# Tuning a minibinder against a bacterial four-helix bundle

The starting design is an 81-residue helical minibinder that lays its first two helices against a bacterial four-helix bundle protein.

Target: MTNQTHQTDQKKSYQTTTLIYDLSVEFVRLYIDRFSRTKDQMVQAARSGRQNIAEGSQASGTSKKTEIKLVGVARASLEELLIDYEDFLRQRSLPVWAKNSPQALAIRNKTYLDNPETAANCLICLIHQANYLLDRQLQALEKAFIEKGGYSEKLFKKRLANLTKKTY

Starting design: MSPYEQAAHNILFMFVEQLAQLAPKTKEEAKRYARIVREFLQLMDDDEAADKAKEVIRNADSMSVDEILSEALEILDKFEQ

Here is the predicted structure of the unmutated complex.
Amino acid sequence: MTNQTHQTDQKKSYQTTTLIYDLSVEFVRLYIDRFSRTKDQMVQAARSGRQNIAEGSQASGTSKKTEIKLVGVARASLEELLIDYEDFLRQRSLPVWAKNSPQALAIRNKTYLDNPETAANCLICLIHQANYLLDRQLQALEKAFIEKGGYSEKLFKKRLANLTKKTY
Amino acid sequence: MSPYEQAAHNILFMFVEQLAQLAPKTKEEAKRYARIVREFLQLMDDDEAADKAKEVIRNADSMSVDEILSEALEILDKFEQ
């Protein structure tokens, strides 16, 4: 991964998680009971995902180790949020849509947008897209760190393994 | 390209477009909608459209709720075309 491609992935993951956060705020306002503790939990997970990516981008110029850790924490926060949206659908006996399903392609009908099934599946797809970008960023950071560290390569691989075990 | 990217973009466009129809009632809600439109357009790499949405946000304190929503929806409609 070149510096330009890495910076593009950082920009896209930040943009995607910003949208996930803002749409999650709207989702809980529209579809989660106002007295449910789930509101705060979902917003916190979305916020954490976005915040850790922003902090990781700030660390990019000074410490790849710190960036790897923060992107890993963001990845975990988004996985928590993904499960929350999947649970929302499951608890209401609503389906999680397969990617490229006729339902996803037919969503253009206005009458389906007031449907919390549609909104939750939108966030699920968007979170999967964010996770794809973060996984690509982690793979590139891991490769670049290994290629730079001749004598330290064995120690770096050990440190990276600890980060990916969610030792946050 | 991720296997989720196209589906996410299609679903996101429809959700963002239809969010205005849930009738934001306060200026704060209308401003949040305009911000989401700008964020969507930035994600779609349409910087010109995103800049137009940014202007709506910048001027929002002098606009009505209906004006903010109408302007943001017009920008989004032209993007689809």
């Amino acid at each position: 991964m070149t510096n330009q491609t890495h910076q593009t992935d950082q920009k896209k993951s930040y943009q995607t998680t910003t949208l996930i956060y803002d749409l999650s705020v709207e989702f809980v306002r529209l579809y989660i009971d106002r007295f449910s503790r789930t509101k705060d939990q979902m917003v916190q997970a979305a916020r954490s995902g976005r915040q850790n990516i922003a902090e990781g981008s700030q660390a990019s110029g000074t410490s790849k180790k710190t960036e790897i850790k923060l992107v890993g924490v963001a990845r975990a926060s988004l996985e928590e949020l993904l499960i929350d949206y999947e649970d929302f659908l499951r608890q209401r006996s609503l389906p999680v849509w397969a990617k490229n399903s006729p339902q996803a392609l037919a969503i253009r009908n206005k009458t389906y947008l007031d449907n919390p099934e549609t909104a939750a599946n939108c966030l699920i797809c968007l979170i999967h897209q964010a996770n794809y970008l973060l996984d690509r960023q982690l793979q590139a950071l891991e490769k670049a760190f290994i290629e730079k560290g001749g004598y330290s390569e064995k120690l770096f691989k050990k440190r990276l393994a600890n980060l990916t075990k969610k030792t946050y | 390209m991720s296997p989720y990217e196209q589906a996410a973009h299609n679903i996101l466009f429809m959700f963002v477009e239809q969010l205005a129809q849930l009738a934001p009632k306060t200026k704060e809600e209308a401003k949040r909608y305009a911000r989401i439109v700008r964020e969507f357009l930035q994600l779609m790499d349409d910087d010109e459209a995103a800049d137009k949405a940014k202007e709506v946000i910048r001027n929002a304190d002098s606009m009505s709720v209906d004006e903010i929503l109408s302007e943001a929806l017009e920008i989004l409609d032209k993007f689809e075309q």

Everything said here about structures and binding comes from computed predictions, with nothing measured.

Binder helix 1 sets I11, L12 and F15 into a hydrophobic patch around target C122, while M14 leans on a target loop at I107 and R108. Helix 2 crosses a more polar strip, where binder E29, R32 and the nearby D45 form salt bridges with target R29, E26 and K12, respectively. Each step mutates the working design, the best so far, and is compared with it.

## Helix 1 and its neighbors

Step 1 is Y4→R + N10→Q + L19→P + D45→E. Y4 rests on target K99 and H128, N10 and L19 only graze the target, and D45 pairs with target K12. Predicted affinity falls. E45 keeps the salt bridge and Q10 reaches target C122, but the binder shifts and R4 lands near the like-charged target K12. That repulsion or a proline disturbing helix 1 could be responsible.

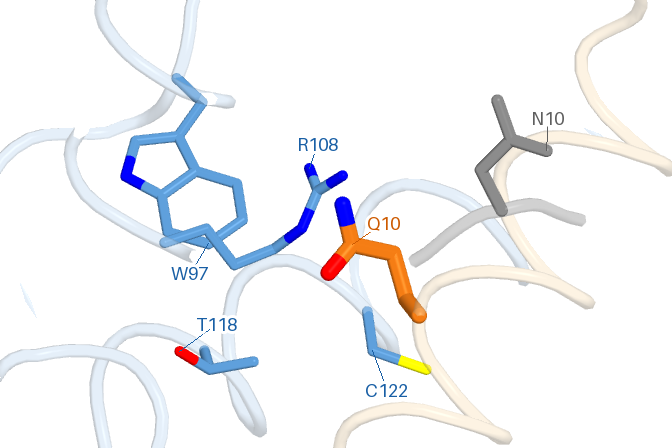
N10→Q near target W97, R108 and C122, with the old binder overlaid on the new pose (old side chain gray, new orange, target blue). Each close-up shows one of several predicted models, with close polar atoms joined by dashes; only those that persist from model to model count as bonds in the text.

Step 2 tries M1→F + L12→K + M14→I + L19→E. L12 sits among target L19, C122 and L126, M14 meets the target loop, and M1 and L19 make glancing contacts. The set lowers predicted affinity. The pose moves, I14 only brushes the target, and the other new side chains find no stable partner. A charge at the hydrophobic position 12 is a plausible cause, though it is not isolated.

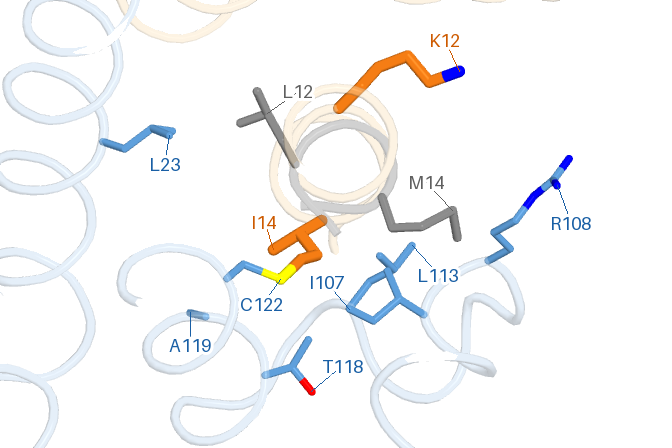
M14→I and L12→K with target L23, I107, R108 and C122.

Step 3, M14→N + F15→Y, changes the loop contact and the ring lying against target L23, A119, C122 and L123. Predicted affinity rises, and the pair enters the working design. N14 still touches target I107, and Y15 keeps most of the ring's partners. Polar groups may suit the rim of the patch, but the contacts show no clear gain.

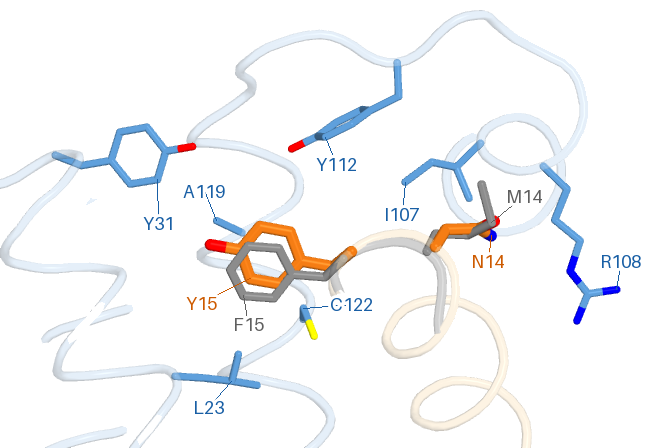
F15→Y and M14→N with target L23, Y31, I107 and C122.

Step 4 is A23→S, in the loop after helix 1, where the alanine has no lasting target contact. Predicted affinity falls sharply. Serine has none either, yet the binder shifts and its N-terminus loses target K99, Q129 and Y132. The effect is presumably indirect, perhaps through the shape of the loop.

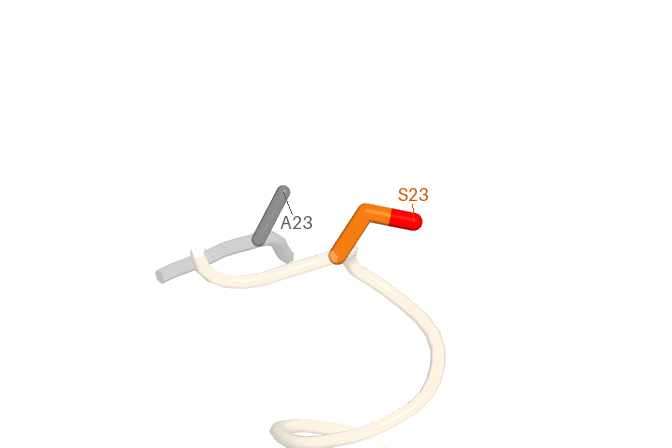
A23→S, with no target residue close enough to draw.

In step 5, Q18→F replaces a glutamine resting against target Y112. Predicted affinity drops. The ring contacts target L113 and D114 instead, and binder A7 and E29 lose contacts elsewhere. A rigid aromatic may fit this stretch of loop less well than a flexible chain.

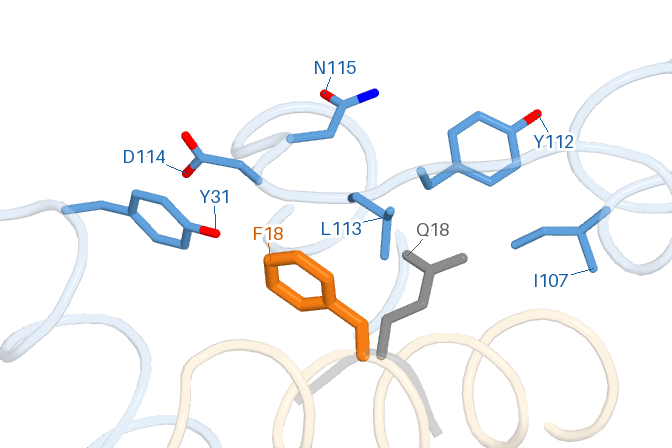
Q18→F beside target Y112, L113 and D114.

Step 6 combines Y4→E + H9→A. Y4 now touches target H128, while H9 has no regular partner. Predicted affinity is about level, so neither is kept. E4 lies against target K99 and N100, but binder S2 and P3 lose contacts, possibly an even trade.

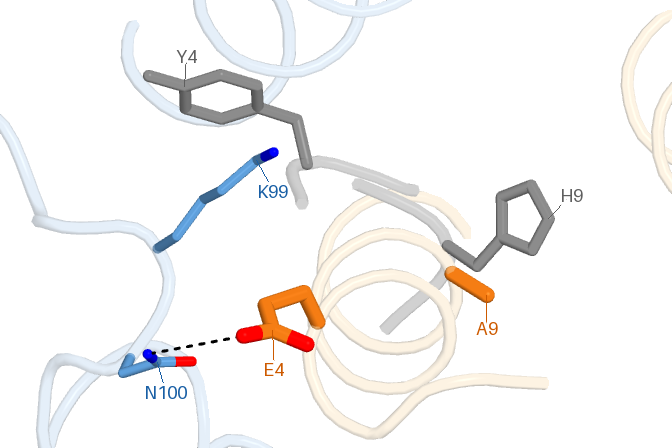
Y4→E and H9→A with target K99 and N100, the old binder overlaid on the new pose.

Step 7 brings A7→S + L12→I + Q18→M + F40→M. A7 touches target K99, L12 fills its hydrophobic site, Q18 meets target Y112, and F40 skims target L19. Predicted affinity hardly moves, and the working design stands. I12 keeps leucine's partners, while M18 extends along target Y112 to N115. Similar hydrophobic bulk at 12 and a flexible chain at 18 appear tolerable.

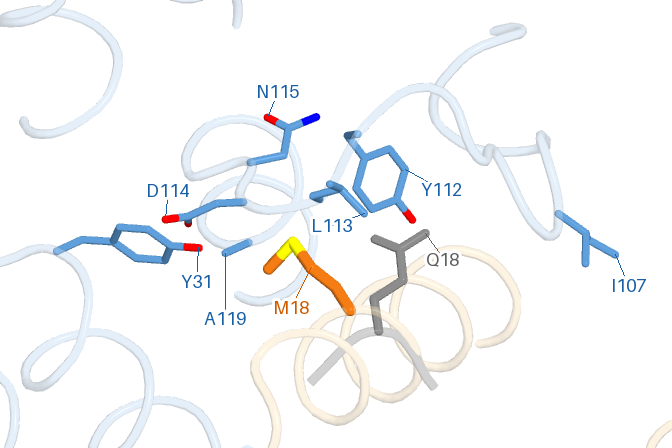
Q18→M along target Y112, L113, D114 and N115.

## Helix 2 and the polar strip

Step 8, E29→S, replaces the glutamate that forms a salt bridge with target R29. Predicted affinity goes up, and S29 is carried forward. The serine makes no persistent contact, so the interface offers no direct explanation. Exposed salt bridges often contribute little, because water solvates both partners well.

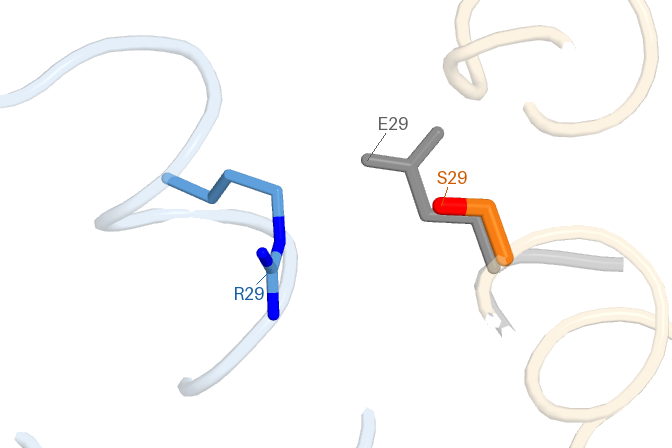
E29→S opposite target R29.

Step 9 is E39→T. The glutamate lies against target T18, close to the negative charge of target D22. The result is a large fall in predicted affinity. T39 contacts target Q15, T18 and L19, and binder R32 and I36 gain contacts, so the loss is not obvious from the interface. Threonine's β-branch may suit the helix poorly, or helix 2 may settle less favorably.

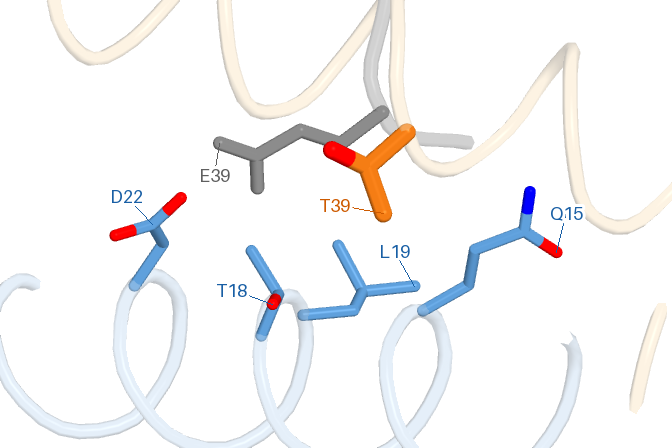
E39→T with target Q15, T18, L19 and D22.

Step 10 tests E39→T + E80→R, adding a C-terminal site that currently has no firm target contact. Again predicted affinity falls steeply. R80 finds no partner and T39 sits as before, suggesting that the threonine dominates.

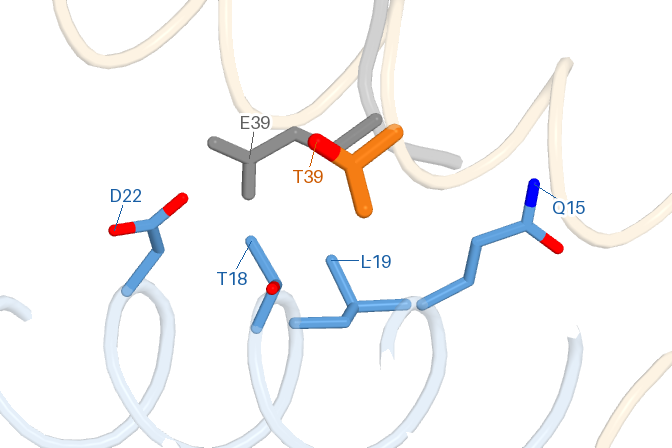
E39→T, from the variant with E80→R, near target Q15, T18, L19 and D22.

Step 11 is T26→S + E39→T, where T26 is a loop residue that does not engage the target. Predicted affinity ends up far lower. S26 stays unengaged, and helix 2 makes the same new contacts. Neither companion mutation rescues T39, and E39 stays.

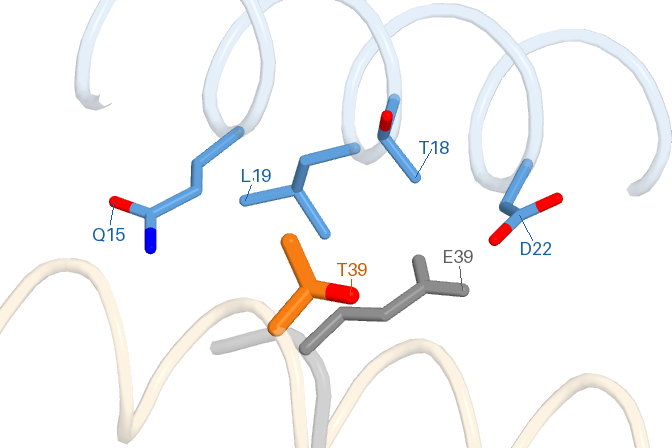
E39→T, from the variant with T26→S, facing target Q15, T18, L19 and D22.

## The central patch and its flanking loop

Step 12 makes E5→K + L12→E. E5 has a backbone-mediated hydrogen bond with target Q129, and L12 sits against target L19, C122 and L126. Predicted affinity plunges, and the binder can no longer be placed reliably. Burying a carboxylate in that patch would be costly, which fits the lysine result in step 2, although K5 may contribute.

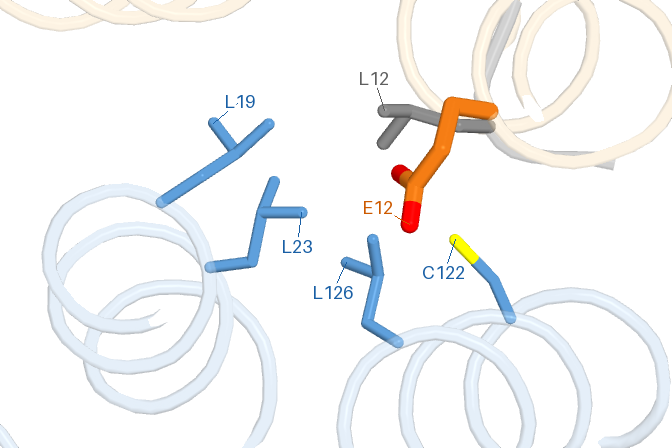
L12→E with target L19, L23, C122 and L126, the variant overlaid on the earlier pose.

Step 13 is Y4→E + I11→L + E17→Y + I75→V. Y4 contacts target K99 and H128, I11 contacts target W97 and C122, E17 grazes target K110, and I75 is off the interface. Predicted affinity rises, and all four join the working design. L11 keeps the same partners, Y17 lies against target K110, and E4 makes only light contact. Binder A7 gains target L105, and N10 hydrogen-bonds to the backbone of target A106. A closer fit along this loop may explain the gain, but no single mutation can be credited.

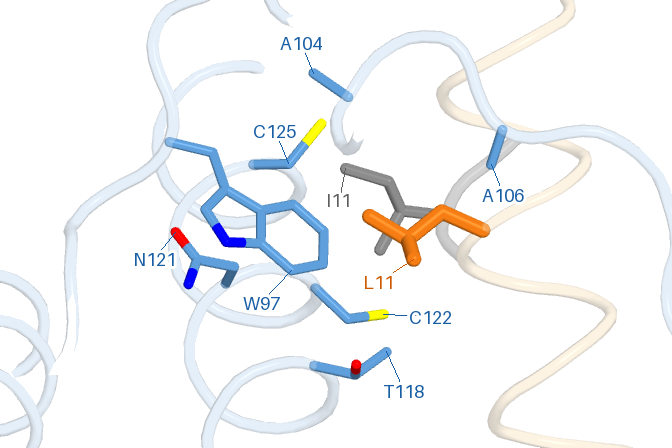
I11→L among target W97, A104, C122 and C125.

Step 14 tries Y15→W + Y17→D + I36→M + E39→M. Y15 occupies the central patch, Y17 meets target K110, I36 touches target D22 and L23, and E39 touches target T18 and D22. Predicted affinity falls a long way. W15 adds target F27 and M36 keeps its partners, but D17 nearly lets go and binder A7 and N10 lose loop contacts. M39 touches the same residues T39 did. Since methionine favors helices, branching cannot be a shared explanation, and losing glutamate itself may matter.

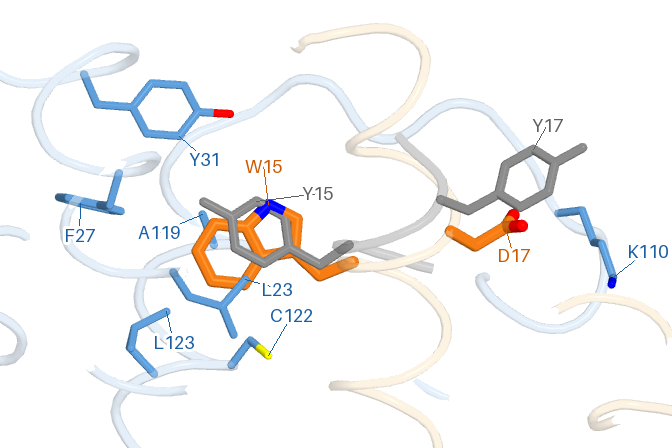
Y15→W and Y17→D with target L23, F27, K110 and C122.

## The edges of the interface

Step 15 pairs L22→Y + Q81→N. L22 contacts target L30 and D114 and has a backbone hydrogen bond with target R29, while Q81 brushes target R108. Predicted affinity is essentially unchanged, and the pair is dropped. Y22 retains the hydrogen bond and target L30, so this edge seems to have room for a ring. N81 loses its faint contact.

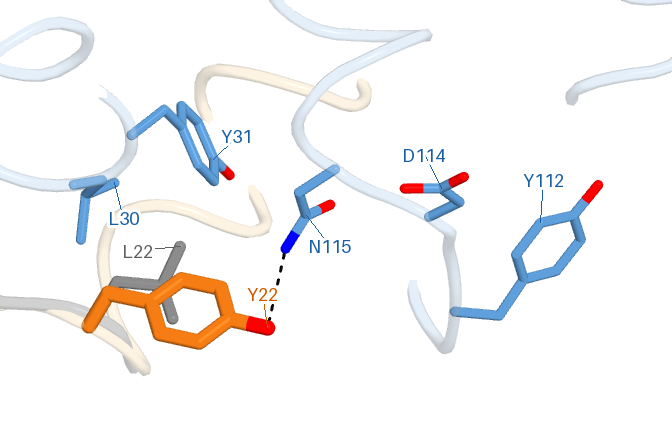
L22→Y near target L30, Y31 and D114.

Step 16 is L11→E + L12→M + L43→N + D77→Q. L11 and L12 flank target C122, L43 has a backbone hydrogen bond with target K12, and D77 forms a salt bridge with target K110. Predicted affinity declines. N43 adds a hydrogen bond to target T16, but E11 loses target C122, M12 loses target L19, and Q77 gives up the bridge. Weaker hydrophobic packing and the lost charge pair are both reasonable suspects.

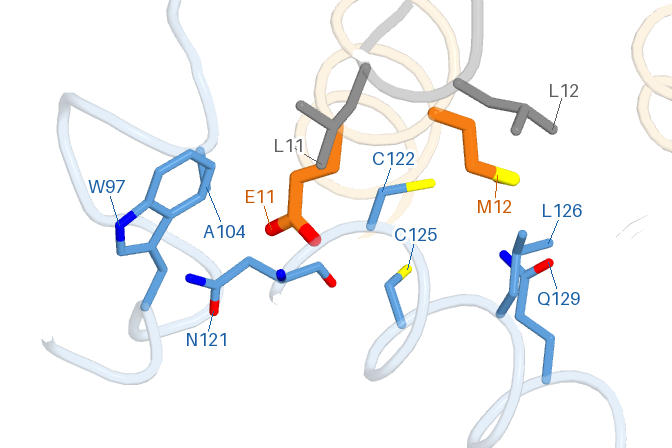
L11→E and L12→M with target W97, A104, C122 and L126.

Step 17 combines Y17→R + L43→I + F79→L + E80→M. Y17 meets target K110 and L43 meets target K12, while F79 holds target R108 and E80 skims it. Predicted affinity stays about where it was, so nothing is kept. R17, L79 and M80 disengage, while I43 settles against target Q15, T16 and L19. Binder N10 moves its hydrogen bonding to the backbone of target A104 and L105. These gains may offset the losses.

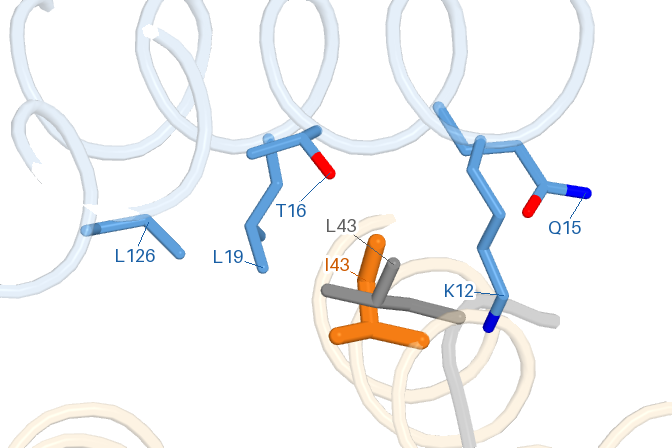
L43→I with target K12, Q15, T16 and L19.

Step 18 is A7→V + L19→Q. A7 sits against target L105, and L19 lightly touches target L23, E26 and L30. A steep fall in predicted affinity follows. V7 adds target A104 and Q19 remains marginal, while binder D77 and F79 lose their backbone hydrogen bonds with the target loop. Valine may crowd that loop, or leucine 19 may support the binder's own fold.

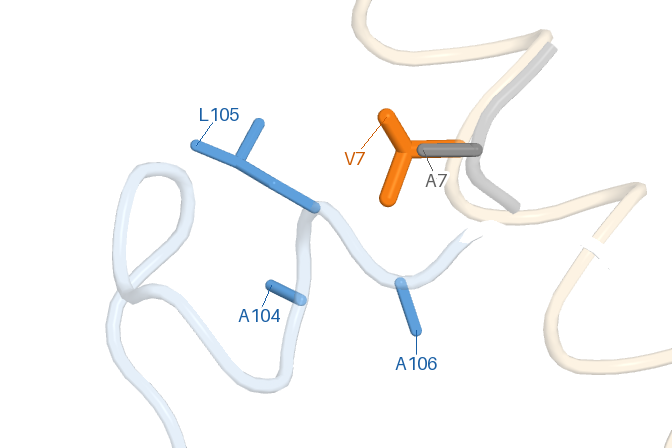
A7→V against target A104, L105 and A106.

## What this target wants from a binder

The best design is the one from step 13, carrying Y4→E + I11→L + M14→N + F15→Y + E17→Y + E29→S + I75→V. Its predicted affinity is far above the start's, and its interface is modelled with confidence.

Final design: MSPEEQAAHNLLFNYVYQLAQLAPKTKESAKRYARIVREFLQLMDDDEAADKAKEVIRNADSMSVDEILSEALEVLDKFEQ

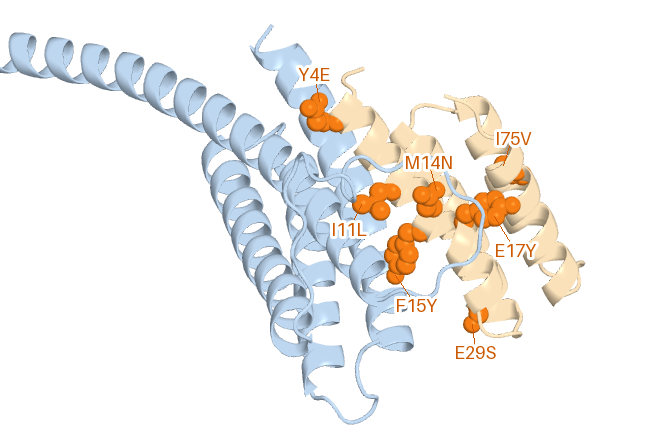
The final complex, with the target pale blue, the binder pale orange and side chains changed from the start as orange spheres.

The predictions favor a hydrophobic center on helix 1: leucine at 11, leucine or isoleucine at 12, and tyrosine at 15, covering target W97, L19, L23, C122 and L126. Along the target loop, they favor a small residue at 7, asparagines at 10 and 14 that hydrogen-bond to its backbone, and a flexible chain at 18. Binder F13, Y17, D77 and F79 engage target R108 and K110, though the contacts at 17 and 79 appear replaceable.

On the polar strip, the favored design keeps I36 against target D22 and L23, along with the salt bridges from binder R32 to target E26 and from binder D45 to target K12. Serine is preferred to glutamate at 29, while glutamate is preferred at 39 despite the neighboring like charge.

The predictions argue against charges at 11 or 12, phenylalanine at 18, serine at 23 and threonine at 39. Every variant replacing binder L19 also has lower predicted affinity, although that position, like 11 and 12, is only ever changed alongside others.